Client: The target is a response regulator receiver domain-containing protein from Bacteroidota: METISTPLQKRQALEPLHVLLIGNNPIDMGKVLDKLHQVRSQKMDTEIAFDLKSILERLIRFRPNFILIDDNIGKRELLETVNELSTHNKTKDIPITVLKNSNYHEALASGSILDYLLKQNLSAEDLYNTIKNSLRFRRTQLYLYQAYKKRKKQLMEYMQ

The starting design is an 86-residue minibinder: SEARRQALKQILKDLQALLAKVRALKQFTQNIIAKIKRQLAATSDGYEREVLRNQIEAFEELLQKTINLEALVIQAIREAKAAIAS

Predicted complex (target, then binder):
Amino acid sequence: METISTPLQKRQALEPLHVLLIGNNPIDMGKVLDKLHQVRSQKMDTEIAFDLKSILERLIRFRPNFILIDDNIGKRELLETVNELSTHNKTKDIPITVLKNSNYHEALASGSILDYLLKQNLSAEDLYNTIKNSLRFRRTQLYLYQAYKKRKKQLMEYMQ
Amino acid sequence: SEARRQALKQILKDLQALLAKVRALKQFTQNIIAKIKRQLAATSDGYEREVLRNQIEAFEELLQKTINLEALVIQAIREAKAAIAS
């Protein structure tokens, strides 16, 4: 991993992960939950949703900071779910990782999907590293954009 | 006024520092893409290649967002310089 040479590299204290797991197969979801719970170094809360309706219901009280979607829900459903999450006010800035079934040969492109993990080779360490790296990258982008907005606002105050 | 000019000069310095940070993120993202492209070139399994191609496309979309932010910061720098000159 290459280092960014400014505040972008500042280490942050471990924070609780709030993972929203989306899929339509309870057995597969249980296996993913077992892998997540094997991550002993990280406090983690997980909620499961099976479709867009249940996602919206979970979002009433659950504030995820990471989203995992099982591509088992199908290509069309995956695209629709990612599009909704990418535009929804509560989730548009939350990184998404897709859990790939080895039987699928097509994949979706989206700026909200930061990583893909193969379900058959999924380890707790890979899952944790993917989550940690995705959150770090997203926080850096948001920080820089907010810094731009602050400086632009300051500038506008002096241009009139 | 001199107070206004000094404030604008500080804003310009801050924007120039921000541009450097945005360019560092741009380079970092480009390096990730290059690394994944090298992995793709070394990978023969069709499914693994498809996963790597999708990762490249996802990071290229993120790179575009960073490039857009770079352009915004560059424009703000131009505006600050023009305001100092007026």
């Amino acid at each position: 991993m290459e280092t960014i040479s400014t505040p972008l590299q500042k280490r942050q204290a471990l924070e609780p992960l709030h993972v929203l797991l989306i899929g339509n197969n309870p057995i597969d979801m249980g296996k993913v939950l077992d892998k997540l719970h094997q991550v002993r170094s990280q406090k983690m809360d997980t909620e499961i949703a099976f479709d867009l309706k249940s996602i919206l219901e979970r979002l009433i009280r659950f504030r995820p900071n990471f989203i995992l979607i099982d591509d088992n829900i199908g290509k069309r459903e995956l695209l629709e779910t990612v599009n909704e999450l990418s535009t929804h006010n509560k989730t548009k800035d939350i990184p998404i990782t897709v859990l790939k079934n080895s039987n699928y040969h097509e994949a979706l492109a989206s700026g909200s999907i930061l990583d893909y993990l193969l379900k058959q080779n999924l380890s707790a360490e890979d899952l944790y590293n993917t989550i940690k790296n995705s959150l770090r990258f997203r926080r850096t982008q948001l920080y820089l954009y907010q810094a731009y907005k602050k400086r632009k606002k300051q500038l506008m105050e002096y241009m009139q | 006024s001199e107070a206004r000019r000094q404030a604008l000069k500080q804003i310009l310095k801050d924007l120039q520092a921000l541009l450097a940070k945005v360019r560092a993120l741009k380079q970092f993202t480009q390096n990730i893409i290059a690394k994944i492209k090298r992995q793709l070139a070394a990978t023969s399994d069709g499914y693994e290649r498809e996963v790597l191609r999708n990762q490249i496309e996802a990071f290229e979309e993120l790179l575009q967002k960073t490039i857009n932010l770079e352009a915004l910061v560059i424009q703000a720098i131009r505006e600050a310089k023009a305001a100092i000159a007026s």

How does it sit?

Consultant: Every structure and effect here comes from comparing computed models, not from measurement. Binder helix 1 lies along the target helix running from Phe137 to Met159. Binder helix 2 follows the same helix and also crosses target strands and loops between Lys100 and Leu118.

Client: Binder Ala76, in helix 2, only grazes target Tyr148 and Leu155. What happens to binding in the Ala76Thr mutant?

Consultant: It is predicted to stay put. Threonine reaches target Lys152 to no evident benefit, so the start remains the working design.

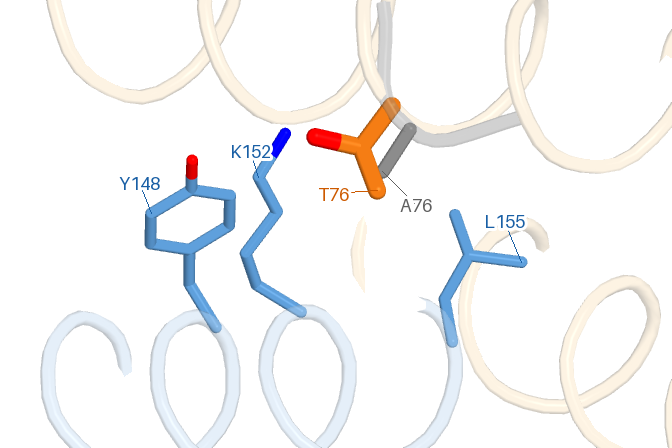
Ala76Thr, with the old side chain gray, the new one orange, and target Tyr148, Lys152 and Leu155 blue. Throughout, dashed lines are the polar contacts of just the one model drawn; the description keeps to bonds found in a majority of the models.

Client: Binder Gln55, in helix 2, hydrogen-bonds to target Asp115. How does binding shift, if at all, with Gln55Arg?

Consultant: The prediction shifts upward. Arginine forms a salt bridge with target Asp115 and rests against Tyr116, so its charge and length probably both suit this strand. Arg55 joins the working design.

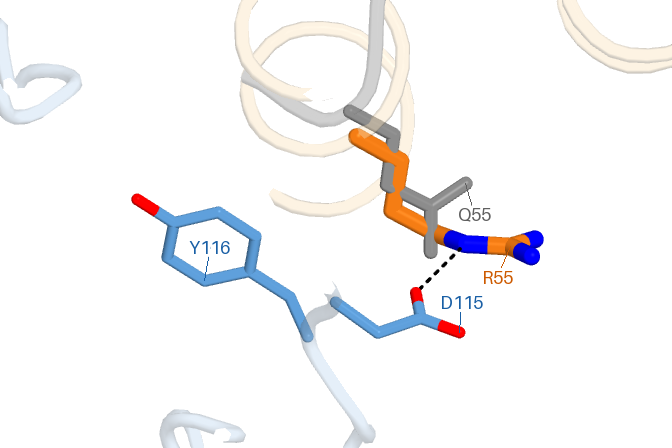
Gln55Arg beside target Asp115 and Tyr116.

Client: Binder Leu72, in helix 2, leans on target Tyr148. Is Leu72Ile better, worse or a tie?

Consultant: A predicted tie. Isoleucine meets the same ring, apparently offering equivalent hydrophobic surface. Leu72 stays.

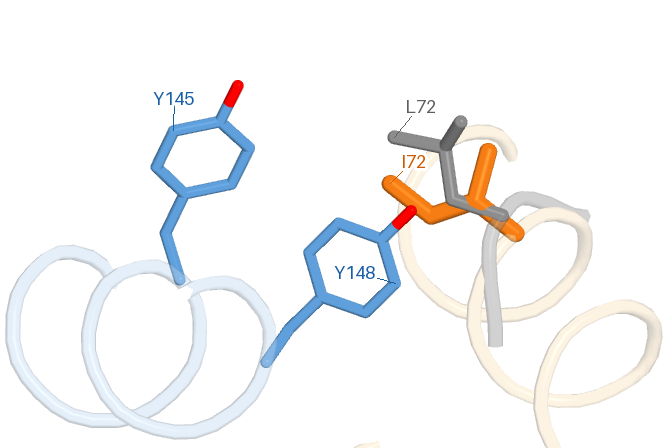
Leu72Ile near target Tyr145 and Tyr148.

Client: Binder Glu50, in helix 2, pairs with target Lys100, touches His105 and hydrogen-bonds to the Glu106 backbone, while binder Leu72 meets target Tyr148. Is Glu50Trp/Leu72Met stronger than the working design?

Consultant: No, it is predicted to be weaker and is dropped. Tryptophan contacts target Lys100, Glu106, Ala107 and Tyr116, and methionine touches Tyr145 and Tyr148. Losing the salt bridge may outweigh the added packing, though neither replacement is isolated.

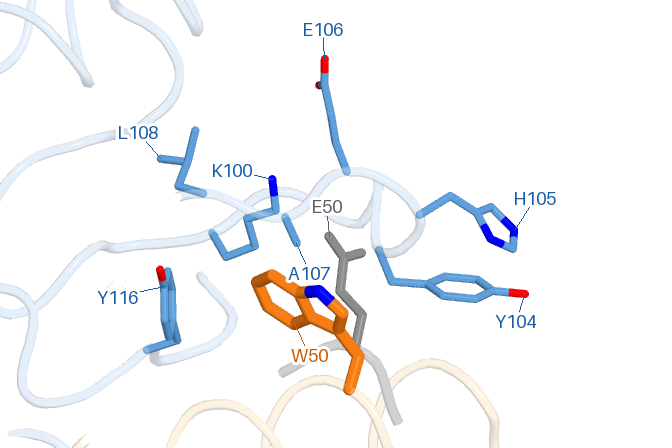
Glu50Trp among target Lys100, His105, Glu106, Ala107 and Tyr116.

Client: Binder Phe28, in helix 1, touches target Met1 and Phe137, and binder Arg55 engages target Asp115 and Tyr116. What happens with Phe28Arg/Arg55His?

Consultant: Predicted binding goes down, so neither is kept. The new arginine still touches target Phe137 but sits near the like-charged Arg136. Histidine hydrogen-bonds to target Asp115 and the Tyr116 backbone, without a salt bridge. Repulsion, the lost charge pair or both could be responsible.

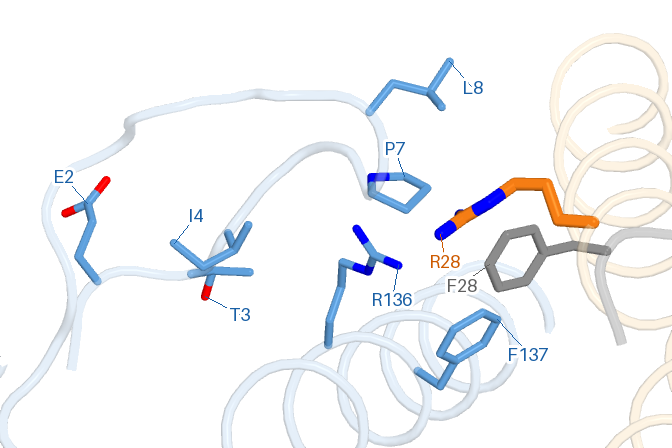
Phe28Arg near target Ile4, Arg136 and Phe137.

Client: With binder Phe28 against target Met1 and Phe137, and binder Leu72 against target Tyr148, how does Phe28Ala/Leu72Asp shift binding?

Consultant: Downward, in the prediction, and the pair is set aside. Alanine touches target Ile4 but leaves Phe137, while aspartate puts a charge against Tyr148. Both remove hydrophobic surface, so either might account for the loss.

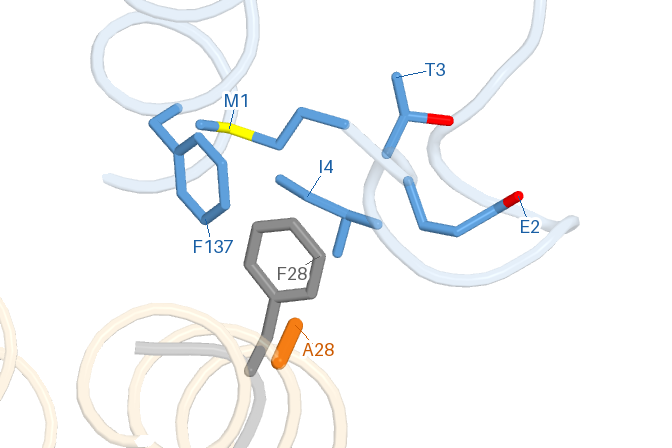
Phe28Ala near target Met1, Ile4 and Phe137.

Client: Binder Asn54, in helix 2, lies against target Ala107 and Tyr116. Would you tag Asn54Trp better, worse or tie?

Consultant: Tie, as modelled. Tryptophan keeps those neighbours and adds target Lys100 and Glu106, but accommodating its bulk may offset that. Asn54 stays.

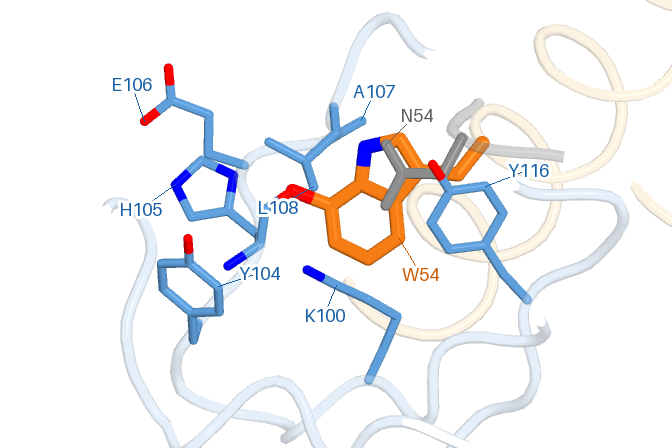
Asn54Trp among target Lys100, Glu106, Ala107 and Tyr116.

Client: In helix 2, binder Tyr47 hydrogen-bonds to the target backbone from Lys100 to Ser102 and touches Leu118. Binder Ala58 skims target Ile113, Leu114 and Tyr116. Is the Tyr47Asp/Ala58Lys mutant stronger?

Consultant: No, it is computed to be weaker and is not kept. Aspartate retains only target Leu118. Lysine touches target Tyr116 and bonds to the Ser110 backbone, while binder Glu61 loses its bond to target Gly111. Lost hydrogen bonds or crowding by lysine could explain it.

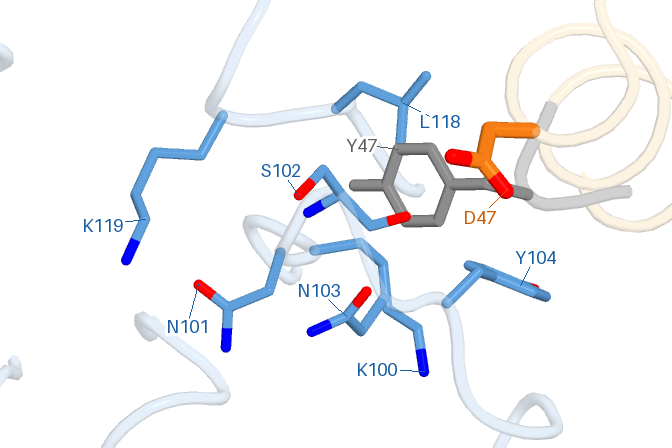
Tyr47Asp near target Lys100, Asn101, Ser102 and Leu118.

Client: Binder Asn54 still meets target Ala107 and Tyr116. What happens with Asn54Leu?

Consultant: Binding is expected to go up. Leucine holds both contacts and adds target Lys100. Since tryptophan only tied, a moderately sized hydrophobic group seems to fit best. Leu54 enters the working design.

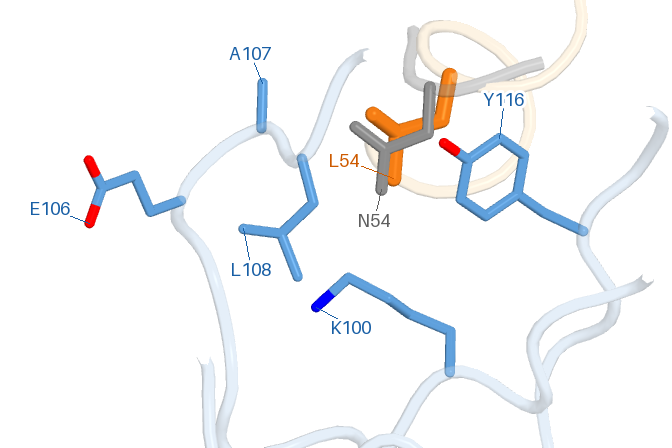
Asn54Leu among target Lys100, Ala107 and Tyr116.

Client: Binder Arg4, in helix 1, touches target Tyr158 and hydrogen-bonds to its backbone. Does Arg4Val shift binding?

Consultant: No shift is predicted. Valine keeps the contact without the hydrogen bond, suggesting that this peripheral bond contributes little. Arg4 stays.

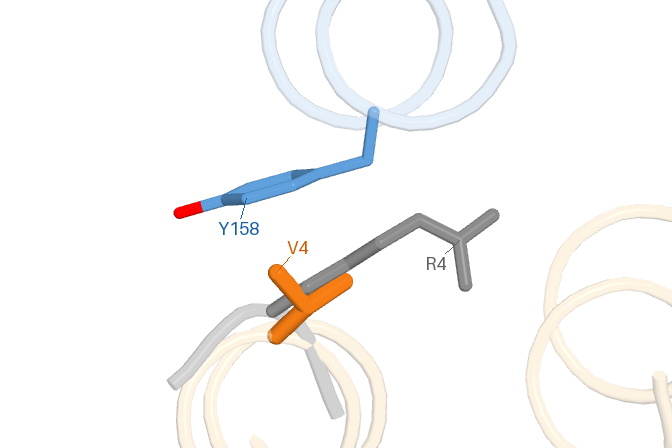
Arg4Val beside target Tyr158.

Client: Binder Asp14, in helix 1, forms a salt bridge with target Arg151. Better, worse or tie for Asp14Glu?

Consultant: A computed tie. Glutamate makes the same bridge, so either length of acid appears to serve. Asp14 remains.

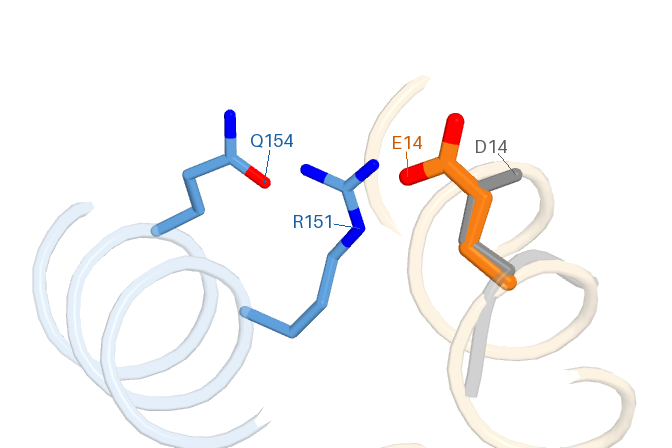
Asp14Glu near target Arg151 and Gln154.

Client: Binder Lys21, in helix 1, rests on target Leu144. Is Lys21Glu stronger than the working design?

Consultant: No, it is predicted to be equivalent. Glutamate also touches target Leu144, a contact that probably depends more on side-chain carbons than on charge. Lys21 stays.

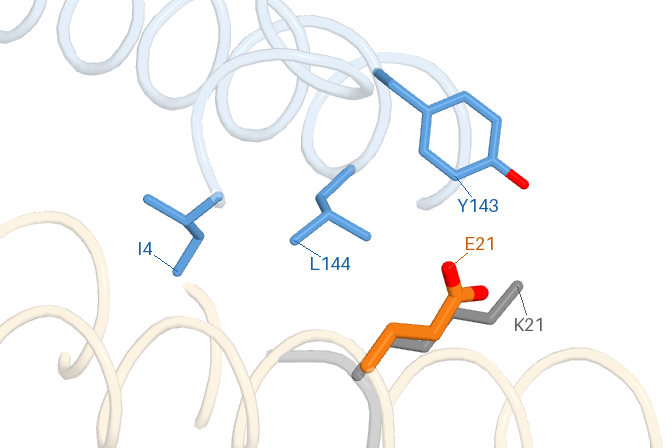
Lys21Glu near target Ile4, Tyr143 and Leu144.

Client: Binder Val51, in helix 2, nestles among target Lys100, Tyr116, Leu117 and Leu118. What happens with Val51Met?

Consultant: Predicted binding falls sharply, so Val51 stays. Methionine has the same neighbours, but binder Tyr47 loses its bond to target Ser102, and binder Arg55 trades packing against target Tyr116 for a backbone hydrogen bond. The longer side chain may overfill a snug site and displace its neighbours.

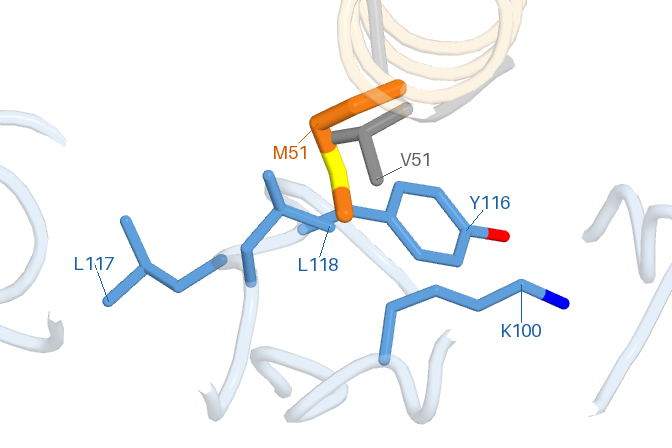
Val51Met among target Lys100, Tyr116, Leu117 and Leu118.

Client: In helix 2, binder Leu69 contacts target Leu144, Tyr145 and Tyr148, sharing that last ring with binder Leu72. How does Leu69Ala/Leu72Phe shift binding?

Consultant: Modelled binding holds level, and both leucines remain. Alanine makes no lasting contact, while phenylalanine stays on target Tyr148. The larger ring might compensate, as might new contacts from binder Phe28 and Ile32 to target Asn133.

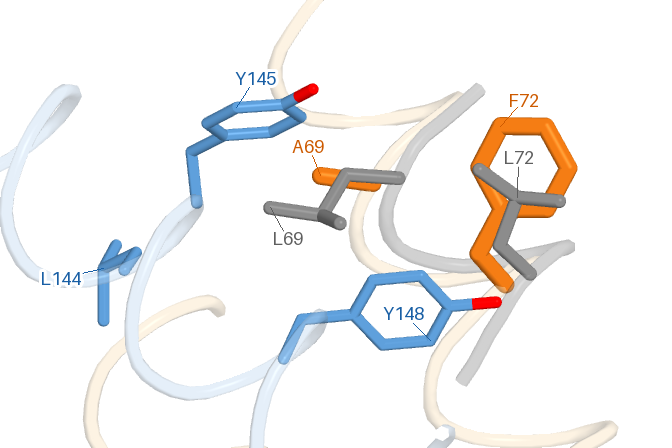
Leu69Ala/Leu72Phe beside target Leu144, Tyr145 and Tyr148.

Client: In the working design's model, binder Phe28 now touches target Leu8, and binder Leu54 meets target Lys100, Ala107 and Tyr116. How would you tag Phe28Val/Leu54Phe?

Consultant: Worse, by prediction, so neither carries forward. Valine only brushes target Thr3 and Ile4, and the new phenylalanine keeps Ala107 and Tyr116 but loses Lys100. Too little bulk at binder position 28 or too much at 54 could be the cause.

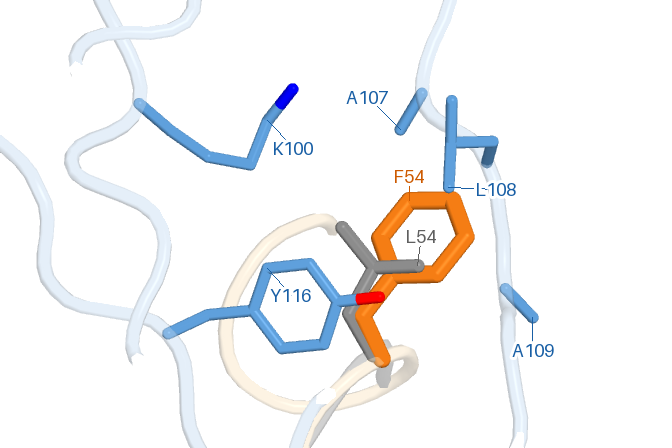
Leu54Phe near target Lys100, Ala107 and Tyr116.

Client: Binder Leu25, in helix 1, contacts target Phe137, Thr140 and Leu144. Binder Leu62, in helix 2, contacts target Leu114 and Phe137. Is the Leu25Phe/Leu62Gln mutant stronger?

Consultant: Yes, it is predicted to be stronger, and both replacements join the working design. Those contacts persist, while phenylalanine adds target Ile4 and Gln141, and glutamine hydrogen-bonds to target Gln141 and the Gly111 backbone. Broader packing and polar pairing may both help, but their contributions cannot be separated.

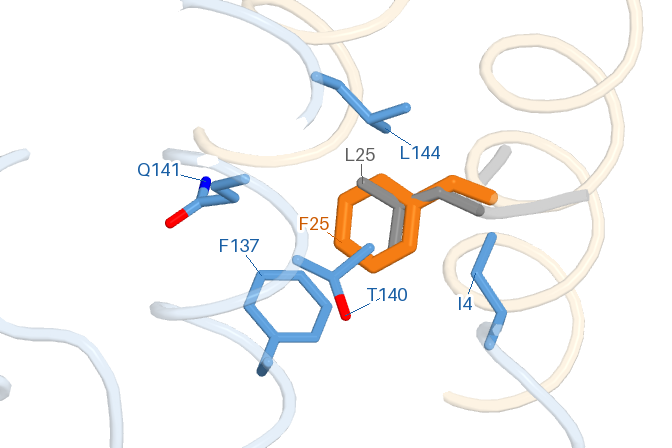
Leu25Phe among target Ile4, Phe137, Thr140, Gln141 and Leu144.

Client: Binder Tyr47 now touches target Ser102 and Leu118, bonding to the Ser102 backbone. What happens with Tyr47Asp alone?

Consultant: Binding is expected to stay put, so Tyr47 remains. Aspartate keeps both neighbours and bonds to the target Asn103 backbone instead. This points toward Ala58Lys as the liability in the earlier pair, although the working design has changed since.

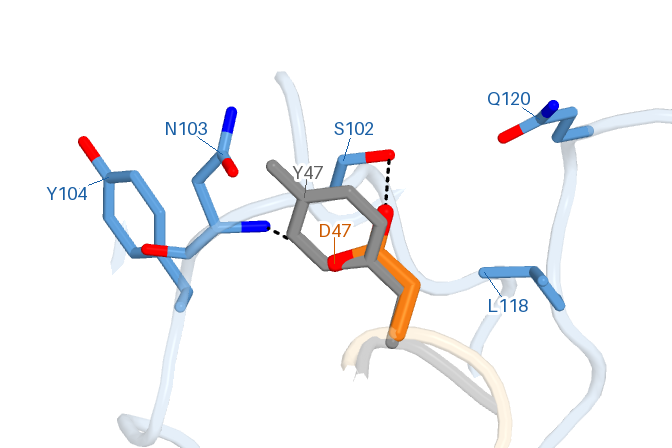
Tyr47Asp near target Ser102, Asn103 and Leu118.

Client: From those same contacts with target Ser102 and Leu118, how does Tyr47Ile shift binding?

Consultant: It doesn't, in the prediction, and Tyr47 stays. Isoleucine loses the hydrogen bond but touches target Ser102, His105 and Leu118. This edge of the interface seems to accept varied chemistry.

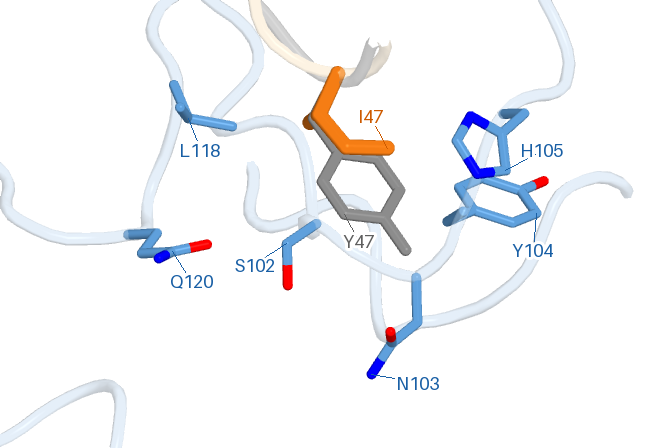
Tyr47Ile near target Ser102, His105 and Leu118.

Client: Which design ranks best overall?

Consultant: The Leu25Phe/Asn54Leu/Gln55Arg/Leu62Gln mutant, which is predicted to bind far better than the start and has a confidently modelled interface: SEARRQALKQILKDLQALLAKVRAFKQFTQNIIAKIKRQLAATSDGYEREVLRLRIEAFEEQLQKTINLEALVIQAIREAKAAIAS

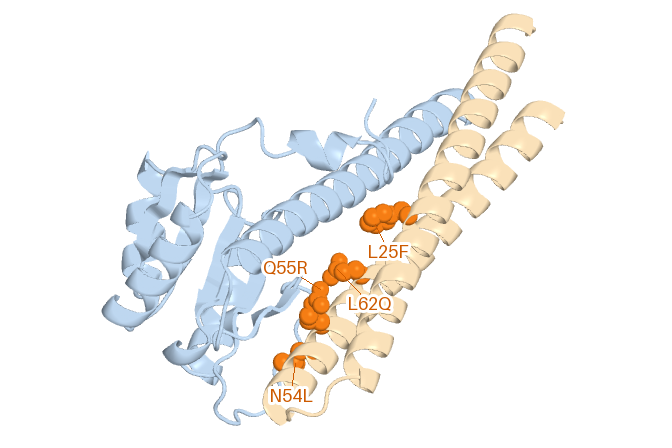
The final complex, with the target pale blue, the binder pale orange and side chains that differ from the start as orange spheres.

Client: What does this target want from a binder?

Consultant: Along the target's strands, the predictions favor a compact valine at binder position 51, a medium hydrophobic side chain at 54, and arginine at 55 facing target Asp115. Around target Phe137 and Gln141, they favor binder Phe25 and Gln62 together. Binder Ile11 and Leu18 supply hydrophobic contact along the target helix, though no mutant tests them, and binder acids at 14, 50 and 79 pair with target Arg151, Lys100 and Lys152.

The predictions argue most clearly against methionine at binder position 51. More tentatively, because the replacements came in pairs, they disfavor removing binder Phe28, giving up the salt bridges at 50 or 55, and placing lysine at 58 or aspartate at 72. The single replacements at binder positions 4, 14, 21, 47, 72 and 76 are tolerated but bring no predicted gain.